Student: The target is the RabBD domain of mouse Rabphilin-3A: QRKQEELTDEEKEIINRVIARAEKMEAMEQERIGRLVDRLETMRKNVAGDGVNRCILCGEQLGMLGSACVVCEDCKKNVCTKCGVETSNNRPHPVWLCKICLEQREVWKRSGAWFFKG

The starting design is a 78-residue minibinder: SPELEYVIRVLKQLRYEVNLIVRFVRINNVDEEGKRYYKRVIRQMLGDAFYELDSYFYDEVMEYFMGFLKEVLEILDN

Predicted complex (target, then binder):
């Protein structure tokens, strides 16, 4: 057969399965993404601190006489250890994310929006 | 390590499946509307795989996916 680039019947079946799976996953994720975006907007409106001397999320005083703090890897704001989440995604060491940036990463991953950054 | 072997296995399968779609698009001279559709399919596939792997080697996996996506888009747009 001169068309060496033609797809085999097995390869066509693989493509059909992959497309069907992707379409199913996309359909299931639309409602979930909408809920995540709504939650994220609510969290942003309810921010209580400046992220410098007070936790960006809850407004709790940080530092010497206040709560321990960490710096969010994504937004670079200070957050208390209750409003921050330590991730195990990065090597050689874990990083901290505030709950808002954690949710933002989730939206980004599920929506595929990371493909359009930068 | 078992984690690295898992990541490599997922990436190999993903690359194989995406390249089949790319080959299909090129063989059939898919028009611009069809290319947009298959790019959306590929984006979903990469997103699903990225979500599966995001707890392993995050920086390396992110770099790989960004590079792979760029490669695929260049092929499809030319």

How does it sit on the target?

Tutor: The prediction cannot place it reliably. Every structure and binding effect here is computed rather than measured, reflecting how a structure prediction model rates the interface.

Student: What does Y16F do in the binder's first helix?

Tutor: Predicted affinity stays about the same. Phenylalanine keeps the ring and drops the hydroxyl, but neither version has a dependable pose, so the starting design stays.

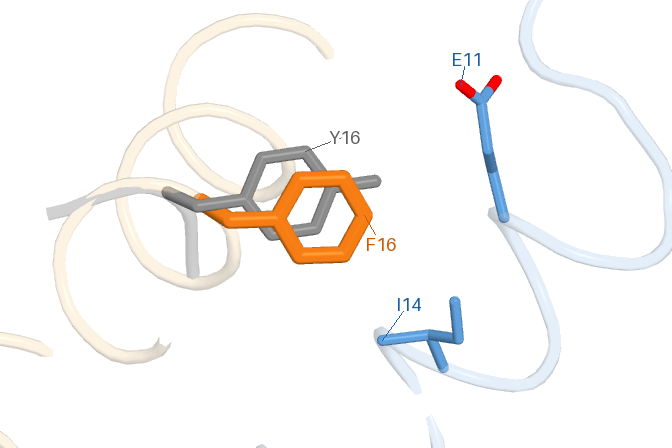
Y16F near target Glu11 and Ile14, with the old side chain gray, the new one orange and target residues blue. These views use one predicted model apiece and draw its polar contacts as dashes; a bond that most other predictions lack is treated as absent in the text.

Student: And I27Q, further along that helix?

Tutor: The calculation has no preference. With polar glutamine in place of hydrophobic isoleucine, the placement remains uncertain, leaving no contacts to interpret.

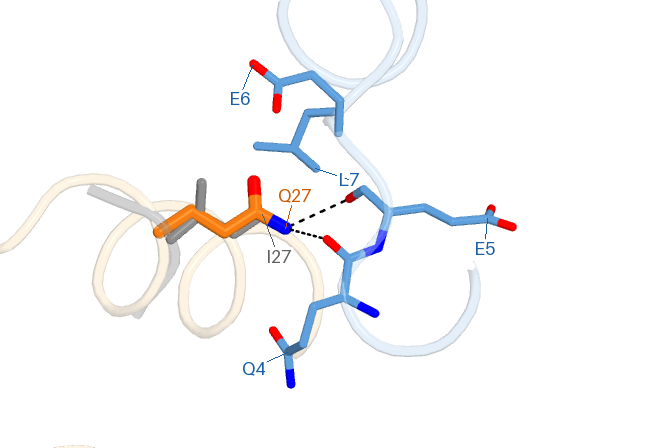
I27Q with target Gln4, Glu5, Glu6 and Leu7.

Student: What about Y56L, in a binder loop?

Tutor: Little change in affinity is expected. Trading the aromatic ring for a smaller aliphatic group leaves the pose unresolved.

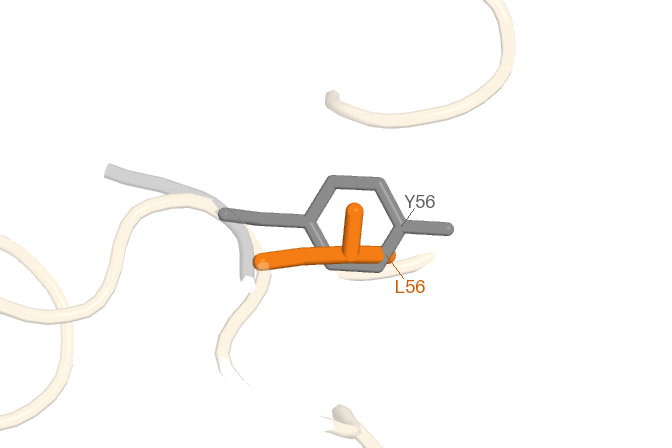
Y56L, with no target residue close enough to be drawn.

Student: How does M66K fare in helix 3?

Tutor: It is expected to enhance affinity, and this mutant becomes the best design so far. The binder now has a credible pose, with its Lys66 grazing target Gly118. That faint contact hardly explains the gain, though a charged tip may suit this spot better than methionine.

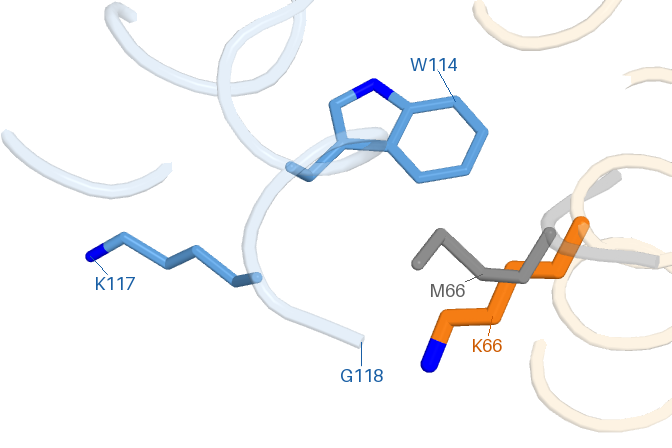
M66K with target Trp114, Lys117 and Gly118.

Student: What happens on adding Y51L in helix 2?

Tutor: The calculation favors it, and it is carried forward with M66K. Binder Tyr51 hydrogen-bonds to target Glu106 and rests against Glu106, Lys109 and Arg110. Leucine keeps only the latter two, and binder Phe65 loses contact with target Trp114. Perhaps leucine fits the hydrocarbon stems of lysine and arginine well enough to outweigh those losses.

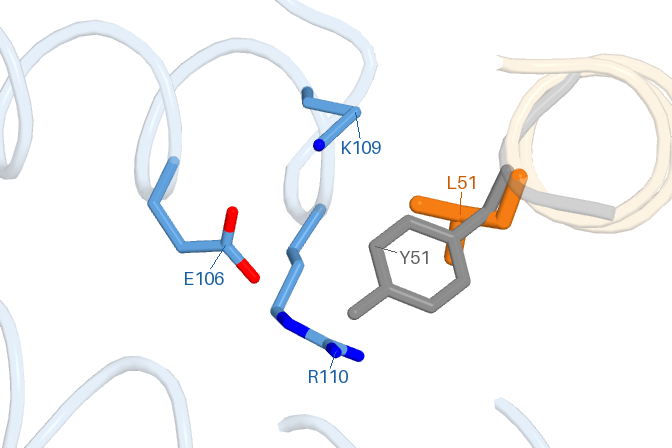
Y51L with target Glu106, Lys109 and Arg110.

Student: And Y16H, back in helix 1?

Tutor: It comes out level in the calculation, so tyrosine stays. Binder Tyr16 lies against target Ile14, which the smaller histidine only brushes, while binder Phe65 regains target Trp114. The two changes may offset each other.

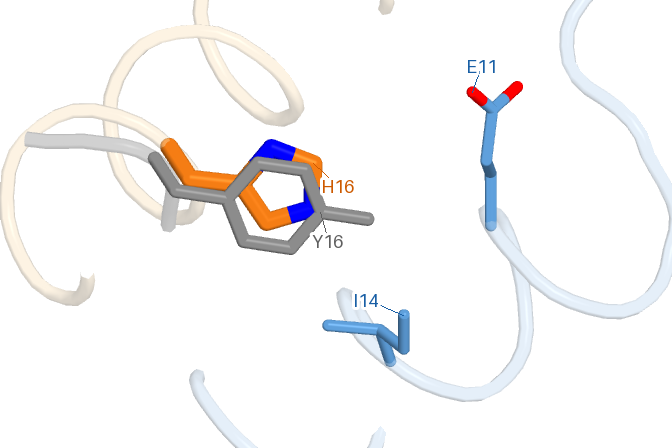
Y16H with target Glu11 and Ile14.

Student: What does G47I do in helix 2?

Tutor: It is expected to enhance affinity greatly. Binder Gly47 scarcely reaches target Phe115, whereas isoleucine settles against target Gly112. A target glycine leaves room for a partner's side chain, so isoleucine plausibly fills a gap; replacing the binder's flexible glycine may also steady its helix. The best design so far is now M66K+Y51L+G47I.

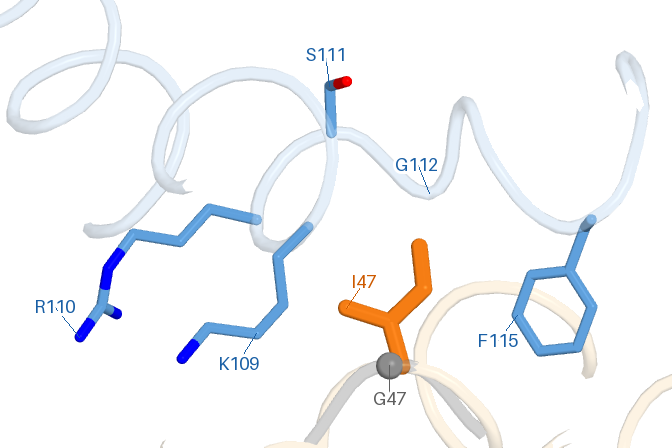
G47I with target Lys109, Arg110, Ser111, Gly112 and Phe115.

Student: How about D54E in the same helix?

Tutor: Expected affinity is essentially unchanged, and aspartate stays. Binder Asp54 just grazes target Lys109, while the longer glutamate lies along it and forms a salt bridge. Binder Lys66 also meets target Phe115. Exposed charge pairs often gain little because water competes for them, which may apply here.

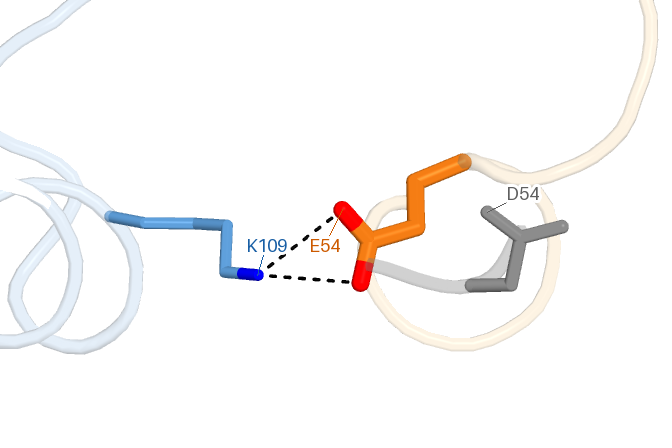
D54E with target Lys109.

Student: And L46V, also in helix 2?

Tutor: The calculation treats it as neutral, so leucine remains. Both side chains press against target Phe115, suggesting that either hydrophobic shape serves.

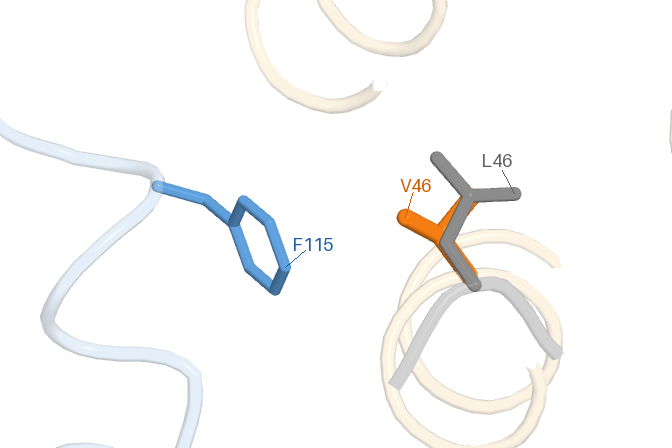
L46V with target Phe115.

Student: What about Q44Y, two residues earlier?

Tutor: No real shift in affinity is predicted, and it is not adopted. Binder Gln44 contacts target Ala22 and Glu26; tyrosine contacts Met25 and Glu26 instead, and binder Asp48 gains a salt bridge to target Arg21. This looks like an exchange of comparable arrangements.

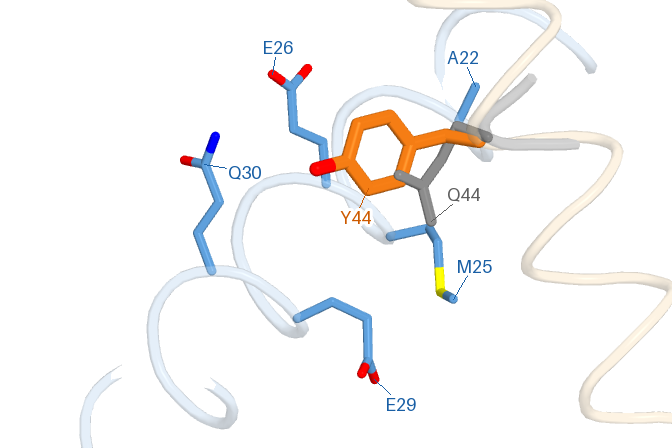
Q44Y with target Ala22, Met25, Glu26, Glu29 and Gln30.

Student: How does M62V do in helix 3?

Tutor: In the calculation it roughly ties with the best design so far, which stays. Binder Met62 leans on target Trp114, while the shorter valine has no consistent target contact. Binder Lys66 picks up target Phe115, possibly compensating.

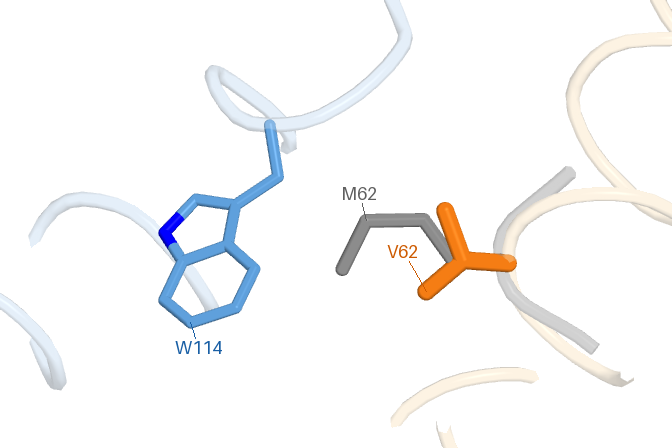
M62V with target Trp114.

Student: And I21R in helix 1?

Tutor: It is expected to reduce affinity sharply and is set aside. Binder Ile21 lightly touches target Ile15, Val18 and Ile19; with arginine, the binder can no longer be placed reliably. A long, charged side chain is probably costly to bury against that hydrophobic patch, however light the original contacts.

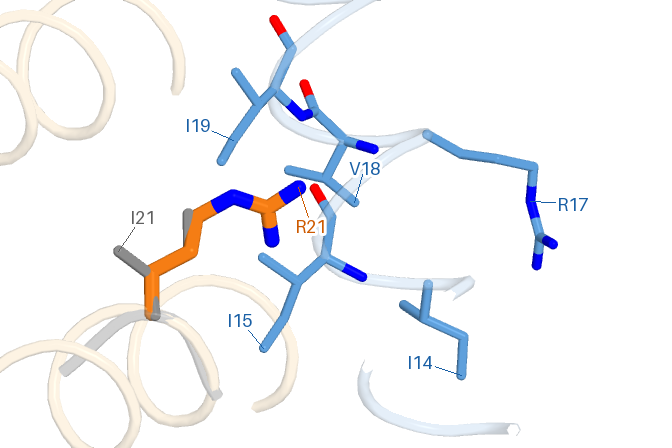
I21R laid onto the earlier design's pose, with target Ile14, Ile15, Arg17, Val18 and Ile19.

Student: What does I27Q do in the best design so far?

Tutor: Predicted affinity holds steady, so isoleucine stays. Both residues rest against target Glu5, and glutamine adds a hydrogen bond to its backbone. That bond to a loop may merely replace one with water.

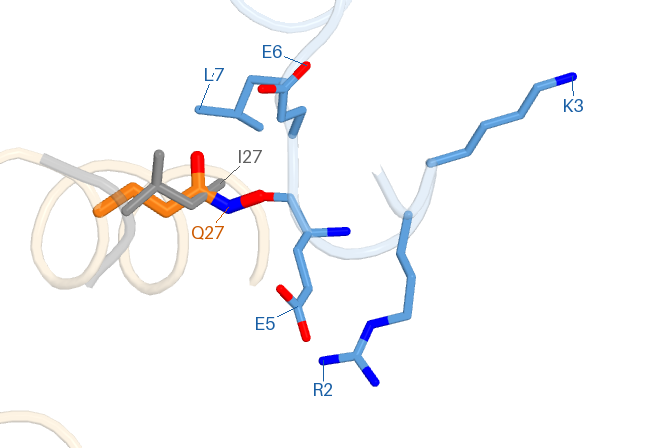
I27Q with target Glu5, Glu6 and Leu7.

Student: What about D59S in helix 3?

Tutor: It is neither favored nor disfavored by the calculation, and aspartate remains. Binder Asp59 has no stable partner in this design, and serine only skims target Arg91, so little changes at the interface.

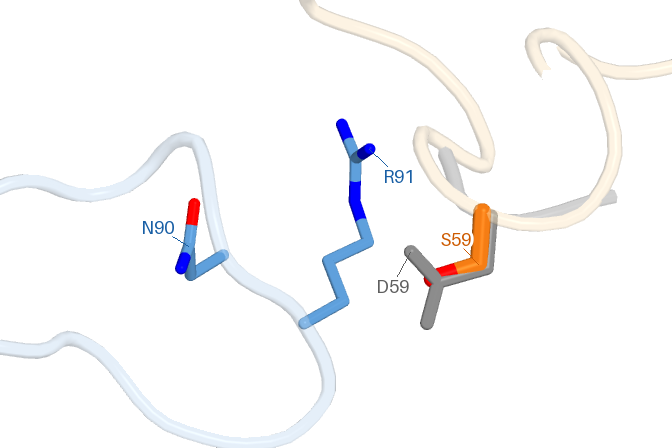
D59S with target Asn90 and Arg91.

Student: And I27V in helix 1?

Tutor: Affinity is expected to be similar, and the replacement is not kept. Valine sits against target Glu6 rather than Glu5. Binder Ile21 and Phe24 gain packing with target Ile15, as does binder Lys66 with target Phe115. The contacts do not explain why these additions bring no benefit.

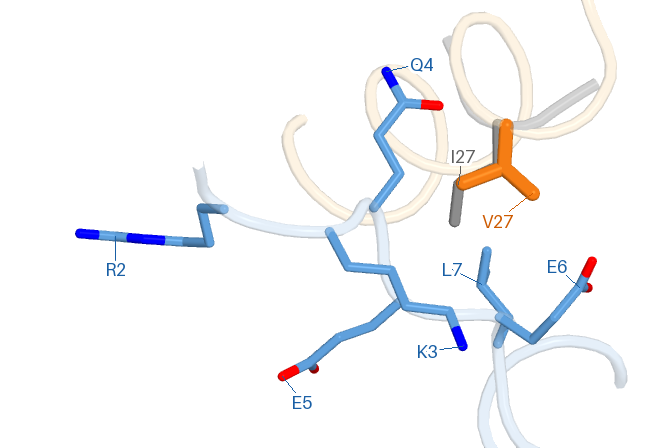
I27V with target Gln4, Glu5, Glu6 and Leu7.

Student: How does F65L fare in helix 3?

Tutor: This mutant is favored by the calculation and becomes the best design so far. Binder Phe65 lies against target Phe115, whereas leucine meets Trp114. Binder Ile21 now packs against target Ile15, binder Met62 reaches target Trp108, and binder Lys66 hydrogen-bonds to the backbone of target Lys117. The smaller side chain may let the surfaces settle together.

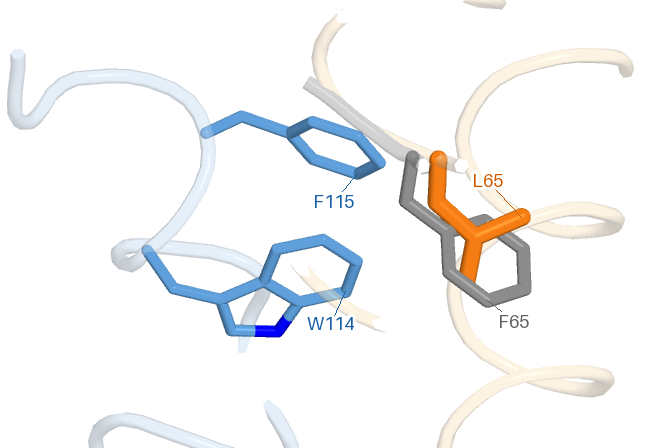
F65L with target Trp114 and Phe115.

Student: Which design comes out best overall?

Tutor: The calculation strongly favors M66K+Y51L+G47I+F65L over the start, and its interface is predicted with confidence. Its sequence is: SPELEYVIRVLKQLRYEVNLIVRFVRINNVDEEGKRYYKRVIRQMLIDAFLELDSYFYDEVMEYLKGFLKEVLEILDN

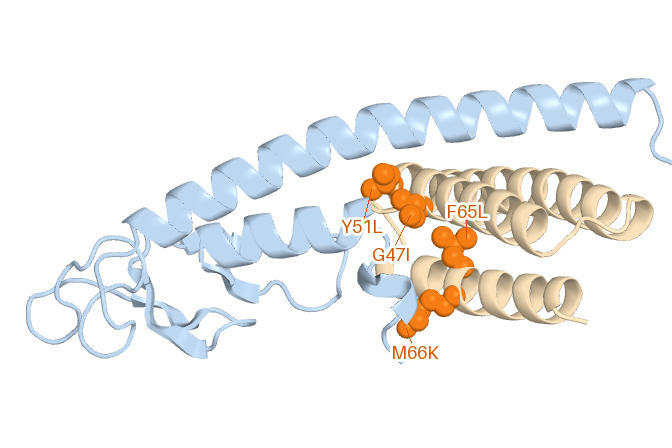
The whole final complex, with the target pale blue, the binder pale orange and the side chains that differ from the start as orange spheres.

Student: So what does this target want from a binder?

Tutor: The predictions favor nonpolar packing on two target regions. Around target Lys109 to Phe115, they prefer aliphatic binder residues: isoleucine over glycine at 47 above all, and leucine over the aromatic rings at 51 and 65. Binder Leu46, Phe50, Met62 and Leu69 help cover target Trp114 and Phe115. Lysine is preferred at binder position 66, where it lies along both rings and bonds to the target backbone.

On the target helix bearing Ile14, Ile15, Val18 and Ile19, the modelled cover includes binder Tyr16, Leu20, Ile21, Tyr38, Val41 and Met45. Here the predictions favor keeping position 21 hydrophobic and avoiding arginine.

The final model also has salt bridges from binder Glu17, Arg23, Arg40, Asp54 and Asp59 to target Arg21, Glu11, Glu26, Lys109 and Arg91, respectively. Yet the mutants that add polar bonds through replacements at 27, 44 and 54 bring no clear predicted gain, so the calculation seems to reward well-fitted hydrophobic side chains more than extra contacts alone.